# Side-chain replacements in a nanobody against flagellar FliJ

Target, the flagellar FliJ protein from Comamonadaceae: MTAHKSILLAIDLAAAQREQAQAQLQKARQTDAHAQGQMQQLQDYLQETEQRWMKGAQASTSPELLHHHYQFTTRLNQAMALQSGVLQGSRARVEAAQQHLLSVEIRLASFKKLLANRRATQVDIERRREQRQTDEFANLQTQRRQRIQAENGL

Starting nanobody (numbered sequentially along the chain): QVQLQESGGGLVQAGGSLRLSCAASGGTSNLGAMAWFRQAPGKAREFAAGILIVFGITDYEDSVKGRFTISRDNAKNTMYLQMNSLKPEDTAVYYCAARDVRSSGGRRRGSTYDYWGKGTQVTVSS

This is the structural model for those sequences.
Amino acid sequence: MTAHKSILLAIDLAAAQREQAQAQLQKARQTDAHAQGQMQQLQDYLQETEQRWMKGAQASTSPELLHHHYQFTTRLNQAMALQSGVLQGSRARVEAAQQHLLSVEIRLASFKKLLANRRATQVDIERRREQRQTDEFANLQTQRRQRIQAENGL
Amino acid sequence: QVQLQESGGGLVQAGGSLRLSCAASGGTSNLGAMAWFRQAPGKAREFAAGILIVFGITDYEDSVKGRFTISRDNAKNTMYLQMNSLKPEDTAVYYCAARDVRSSGGRRRGSTYDYWGKGTQVTVSS
Repeated sequence: MTAHKSILLAIDLAAAQREQAQAQLQKARQTDAHAQGQMQQLQDYLQETEQRWMKGAQASTSPELLHHHYQFTTRLNQAMALQSGVLQGSRARVEAAQQHLLSVEIRLASFKKLLANRRATQVDIERRREQRQTDEFANLQTQRRQRIQAENGL
Repeated sequence: QVQLQESGGGLVQAGGSLRLSCAASGGTSNLGAMAWFRQAPGKAREFAAGILIVFGITDYEDSVKGRFTISRDNAKNTMYLQMNSLKPEDTAVYYCAARDVRSSGGRRRGSTYDYWGKGTQVTVSS
């Protein structure tokens, strides 16, 4: 038990790191999903605006209506360009958090395997020690029996 | 659950002004858009004005452009509709609507909005 304190401490630390990495990944995914929703709403707005413009332009178009349409679509495209950069960043953060979590999980699994191997070795050592004690006892009984038999033969 | 509460309706003379408020409460952090819809007596509910929350991009039905101004106070989670130069045809029940950022579809269609208020009556006398 106490012979494994350093491995047990390493497991505790790695487990805490995994919990932190899991929380960071979940937060990164939520941020990314929110940013994707914002992009989708901008795309939906632009699509609806273009469809309405196409229908209205067939009926009549004035310089003021054209200017308003241009200003509105320009603002939407500018927002989408900015949001595209936000999405690139949020996706990169998700991937980085995924790789970090994987690395911590591998480290934790390695410590757990090392502990299991050391416990298995200790069990083998105790089993071999018990077998030697059993063999020694049987050997002493055989020597005692042979001595008693020799004394009785005369 | 998001809850929406309208206020500010009432009776006003033609040419007058009113300011409607819609306070949002509950889990509002994922709201992507809010809008005002209106329903005149005997008519279908129609889009009046909308706002994309994070980006502040506004949209207006043609009949209210230049007379209505939509705005939002993000700190108070409250949307406003300033209605100027009111006409008798503006008489309607005005509904506040909101939708989750993950919802999709056209911004002027009521079916794309997830949350609705009870409405507030606006009456414009001639």

The structures here were computed rather than measured, so every effect on binding is a prediction.

## 1. R99K

The first candidate carried R99K in the binder's CDR3, and computed binding went down sharply. R99 had only grazed target Q41 and D44, yet with lysine the nanobody could not be placed reliably. Both side chains are positive, so arginine's shape or hydrogen bonding may have supported the loop, though its sparse target contacts did not explain the loss.

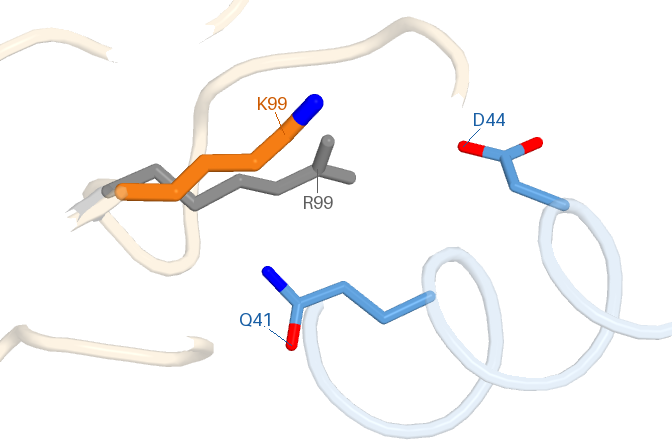
Binder R99K overlaid on the parent pose near target Q41 and D44, with the old side chain gray, the new one orange and target residues blue. Here and below, any dashes link polar atoms that lie close in one sampled model; only those that persist from model to model count as bonds in the text.

## 2. L52F

The CDR2 replacement L52F was computed to be strongly unfavorable. Leucine had rested against target Q41 and Y45, whereas phenylalanine yielded no dependable binding mode. Both are hydrophobic, which suggested that the larger, rigid ring fitted poorly against this helix.

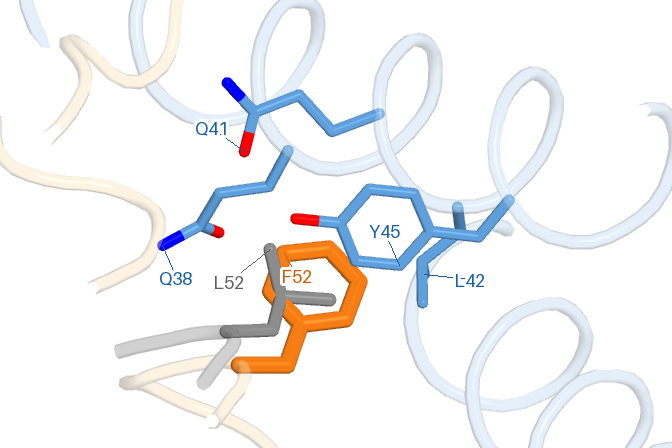
Binder L52F with target Q38, Q41, L42 and Y45.

## 3. I57Q

With I57Q in CDR2, the candidate underperformed badly in silico. Isoleucine had nestled against target F72, R75 and L76, and no convincing complex emerged with glutamine. A polar amide was probably a poor match for this largely greasy patch.

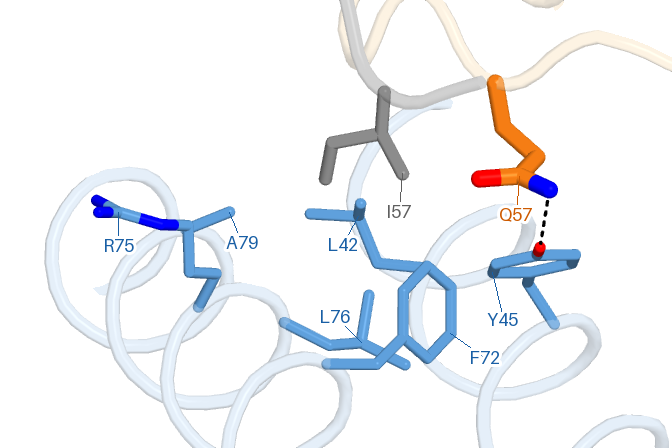
Binder I57Q among target residues including F72, R75 and L76.

## 4. G32Y

The predicted effect of G32Y in CDR1 was strongly negative. Glycine had made only glancing contact with target Q41, and tyrosine left the binder's placement uncertain. A bulky ring may have crowded the interface, or the loop may have needed glycine's backbone freedom. The starting nanobody remained the parent sequence.

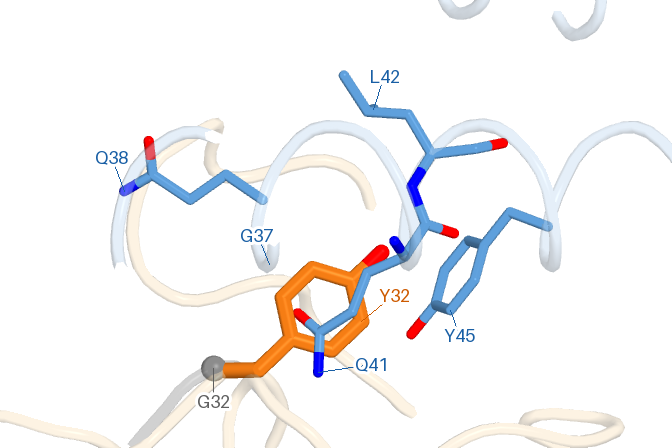
Binder G32Y overlaid on the parent pose near target G37, Q38, Q41, L42 and Y45.

## 5. F55Y

The CDR2 replacement F55Y raised computed binding. Tyrosine preserved phenylalanine's packing against target Q38, L42, A79 and Q83, reached L82, and hydrogen-bonded to the side chain and backbone of Q83. Binder D59 also gained contact with target F72. The added hydroxyl appeared to suit the polar rim of a hydrophobic patch, and this candidate became the parent sequence.

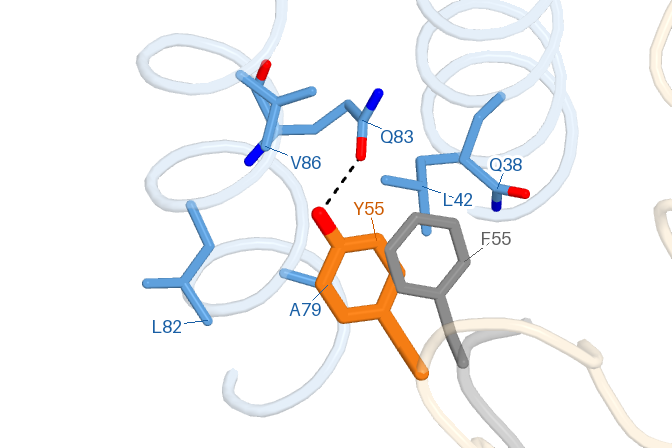
Binder F55Y with target Q38, L42, A79, L82, Q83 and V86.

## 6. V54K

Next door in CDR2, V54K was computed to be favorable. Like valine, lysine lay against target Q38, but it also formed a hydrogen bond to Q83, while the backbone of binder G56 gained one to target R75. Lysine's long carbon stem probably maintained the packing while bringing its amine to a polar partner. K54 joined Y55 in the parent sequence.

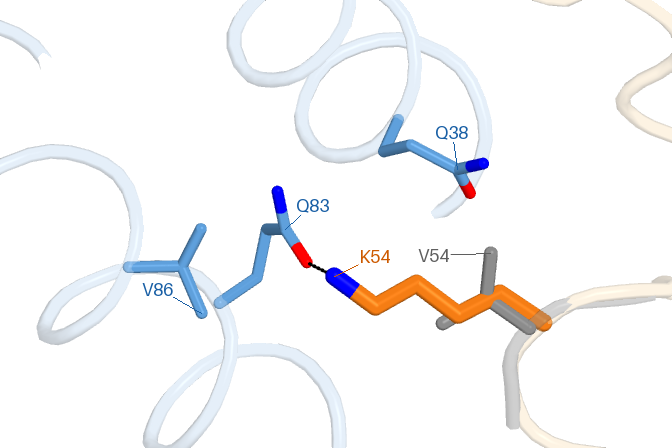
Binder V54K beside target Q38, Q83 and V86.

## 7. G32Q

The candidate bearing G32Q in CDR1 underperformed the parent sequence in silico. Where glycine had hardly reached the target, glutamine packed against Q38 and Q41 and hydrogen-bonded to Q41. However, binder K54 and V101 lost their packing against target Q38, and V101 lost its backbone hydrogen bond to Q41. Together with G32Y, this suggested that a sizable side chain here competed with its neighbors for space.

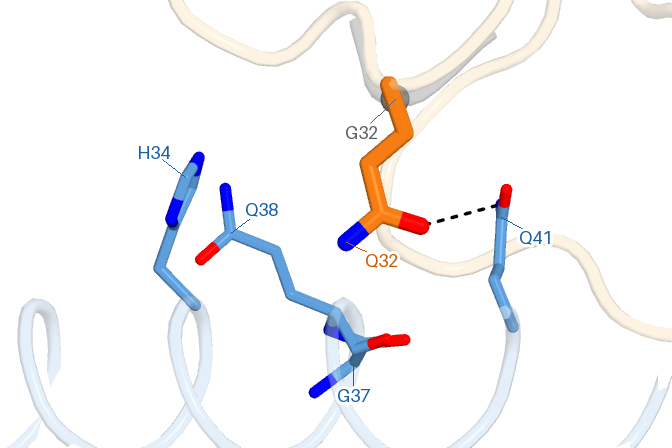
Binder G32Q with target H34, G37, Q38 and Q41.

## 8. S103E

Computed binding was essentially unchanged by S103E in CDR3. Serine had brushed target Q41, and glutamate found no lasting partner. The binder shifted, gaining contacts with target Q41, Y45 and R52 while losing others with Q41, L42 and D44. These changes may have offset one another, and the replacement was not kept.

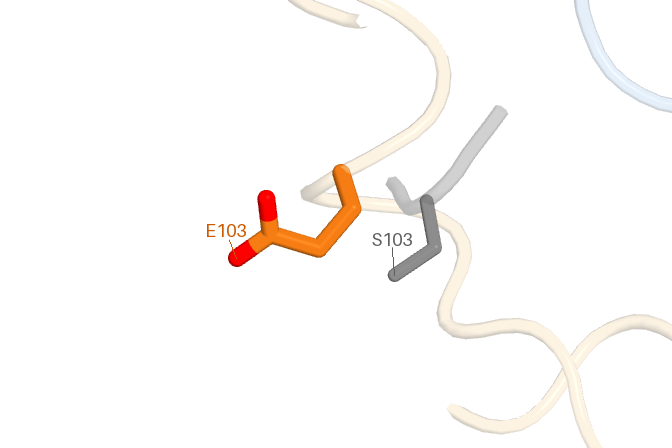
Binder S103E, with no target residue near enough to draw.

## 9. V101R

V101R, in CDR3, was expected to hurt binding severely. Valine had fitted against target H34, G37 and Q38. Arginine kept the backbone hydrogen bond to Q41 and both packed against and hydrogen-bonded to H34, but it gave up G37 and Q38. A compact side chain probably suited the surface over target G37 better, and a new hydrogen bond did not compensate.

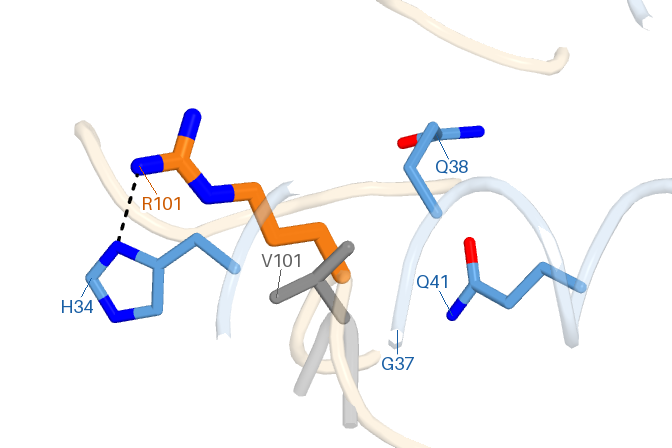
Binder V101R near target H34, G37, Q38 and Q41.

## 10. R107M

The predicted effect of R107M in CDR3 was roughly neutral. Arginine's contacts had included a salt bridge to target E48, hydrogen bonds to T49 and the Y45 backbone, and packing against F72. Methionine retained only the packing against Y45 and the backbone hydrogen bond to E48. Removing a positive charge near target R52 may have balanced the losses. The parent sequence kept R107.

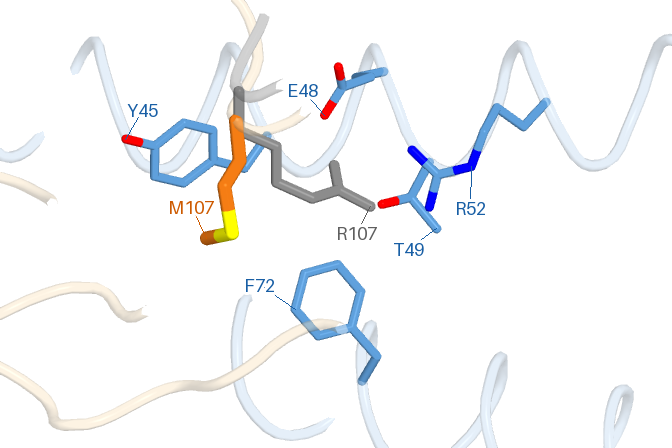
Binder R107M with target Y45, E48, T49, R52 and F72.

## 11. D100S

With D100S in CDR3, the candidate performed about as well as the parent sequence in silico. Both residues hydrogen-bonded to target Q41 through the backbone, which probably explained why the side chain mattered little. Neighboring binder V101 lost its own backbone bond to Q41 at no evident cost. D100 was retained.

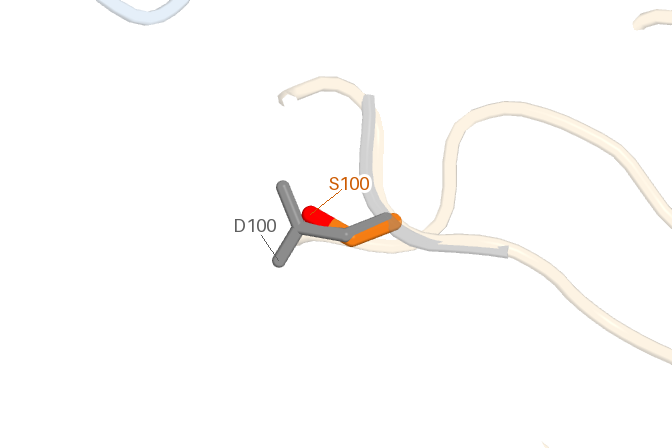
Binder D100S, with no target residue within drawing range.

## 12. A33Y

Computed binding went up with A33Y in CDR1. Alanine had scarcely reached target Q41 and Y45, whereas tyrosine packed against Y45 and hydrogen-bonded to it. Elsewhere, binder N30 gained a hydrogen bond to target H34, binder D59 formed a salt bridge with target R52, and binder V101 traded packing on target H34 for Q41. Binder L52 lost contact with target L42, and binder D100 lost its bond to Q41.

The benefit may therefore have come from both better filling near Y45 and the wider rearrangement. Y33 was carried into the parent sequence.

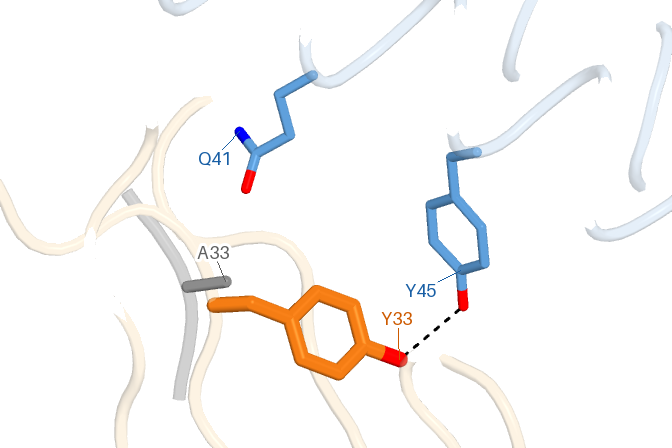
Binder A33Y beside target Q41 and Y45.

## 13. Y33M

At the same CDR1 position, Y33M was computed to be highly unfavorable. Methionine still lay against target Y45 but lacked tyrosine's hydrogen bond. CDR2 gained contacts with target L42 and Y45, while binder V101 lost its packing against Q41 and binder R107 lost backbone-mediated hydrogen bonds with Q41 and E48. Touching Y45 was apparently not enough, perhaps because the flexible side chain allowed an arrangement that loosened CDR3.

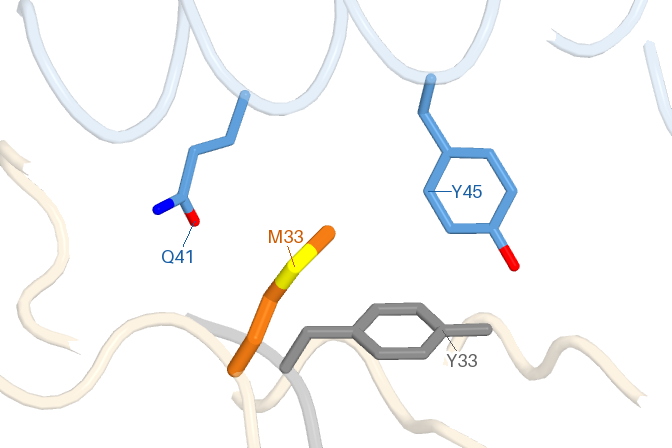
Binder Y33M with target Q41 and Y45.

## 14. Y33V

The replacement Y33V left computed binding about level. Valine packed against target Q41 and Y45 without tyrosine's hydrogen bond, so that bond did not appear essential. Binder D59 now packed against and hydrogen-bonded to target Y45, which may have compensated for it and for contacts lost by binder L52 and R107. Y33 stayed in the parent sequence.

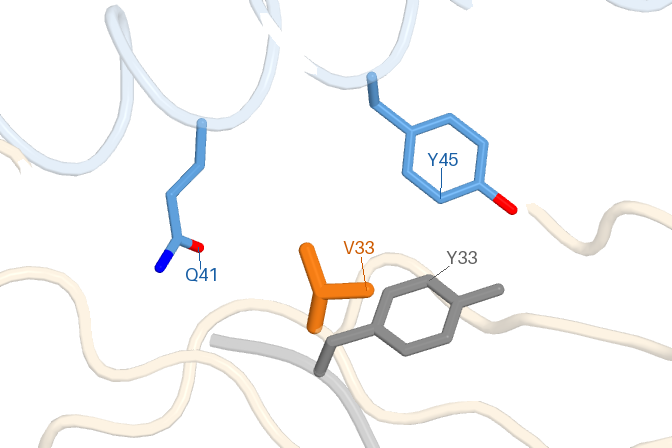
Binder Y33V near target Q41 and Y45.

## 15. G106S

G106S, in CDR3, was expected neither to help nor to hurt appreciably. Glycine had only skimmed target E48, and serine formed a hydrogen bond to it. Such a bond can be worth little when water satisfies the same groups, which may have been the case here. The replacement was not adopted.

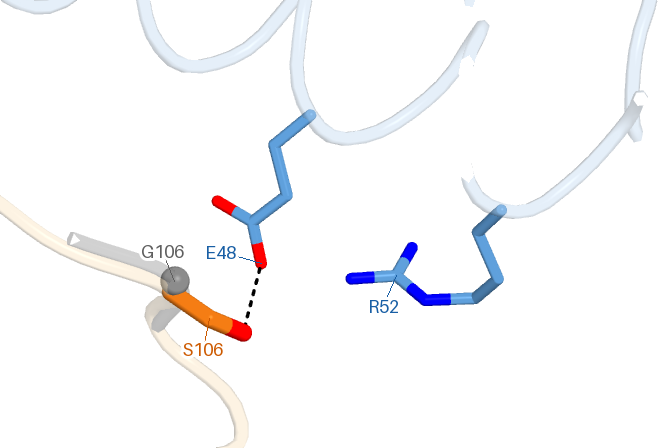
Binder G106S with target E48 and R52.

## 16. S29L

The CDR1 replacement S29L had no clear predicted effect. Serine and leucine alike made only marginal contact with target H34, so the added hydrophobic surface apparently found little to cover. The parent sequence kept S29.

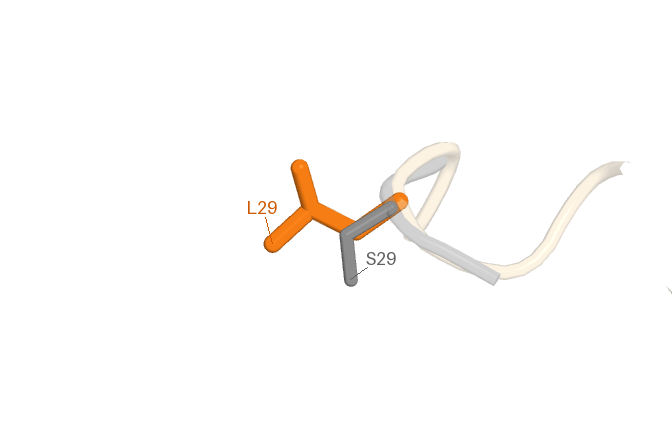
Binder S29L, with no target residue close enough to show.

## 17. Y55L

With Y55L in CDR2, computed binding fell steeply. Tyrosine had covered target L42, A79, L82 and Q83 and hydrogen-bonded to Q83, whereas leucine gave no trustworthy placement. Since phenylalanine had also supported a defined complex, the aromatic ring probably supplied the essential packing, with the hydroxyl adding to it.

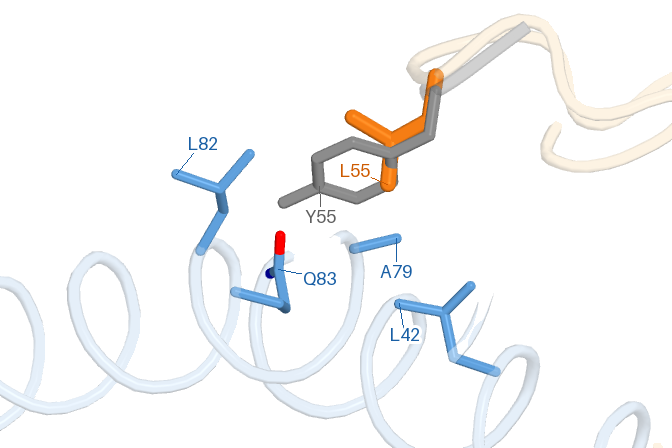
Binder Y55L with target L42, A79, L82 and Q83.

## The final design and what FliJ wants from a binder

The best design combined A33Y, V54K and F55Y. It far outperformed the starting nanobody in silico, although its modeled interface was only moderately certain.

Final sequence: QVQLQESGGGLVQAGGSLRLSCAASGGTSNLGYMAWFRQAPGKAREFAAGILIKYGITDYEDSVKGRFTISRDNAKNTMYLQMNSLKPEDTAVYYCAARDVRSSGGRRRGSTYDYWGKGTQVTVSS

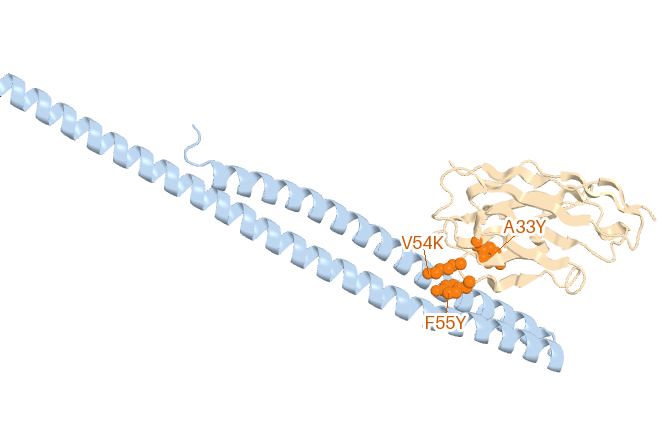
The whole final complex, with the target pale blue, the binder pale orange and side chains that differ from the start as orange spheres.

The predictions favored a CDR2 closely fitted to the target's helices. Binder position 55 called for an aromatic ring against target L42, A79 and L82, preferably tyrosine, which also bonded to Q83. Hydrophobic binder I57 suited target F72, R75 and L76, binder L52 fitted against target Q41 and Y45, and binder K54 carried a polar tip to target Q83.

In the other loops, the predictions favored tyrosine or valine at position 33 beside target Y45, glycine at 32, and compact valine at 101 near target Q38 and Q41. Binder R99 was worth preserving despite its faint contact, while positions 29, 100, 103, 106 and 107 each tolerated the one replacement tried.

The changes computed to be unfavorable were added bulk at binder positions 32, 52 and 101, a polar amide at 57, methionine at 33, lysine at 99 and loss of the ring at 55. A new hydrogen bond did not by itself predict better binding, and had to be weighed against the packing it displaced.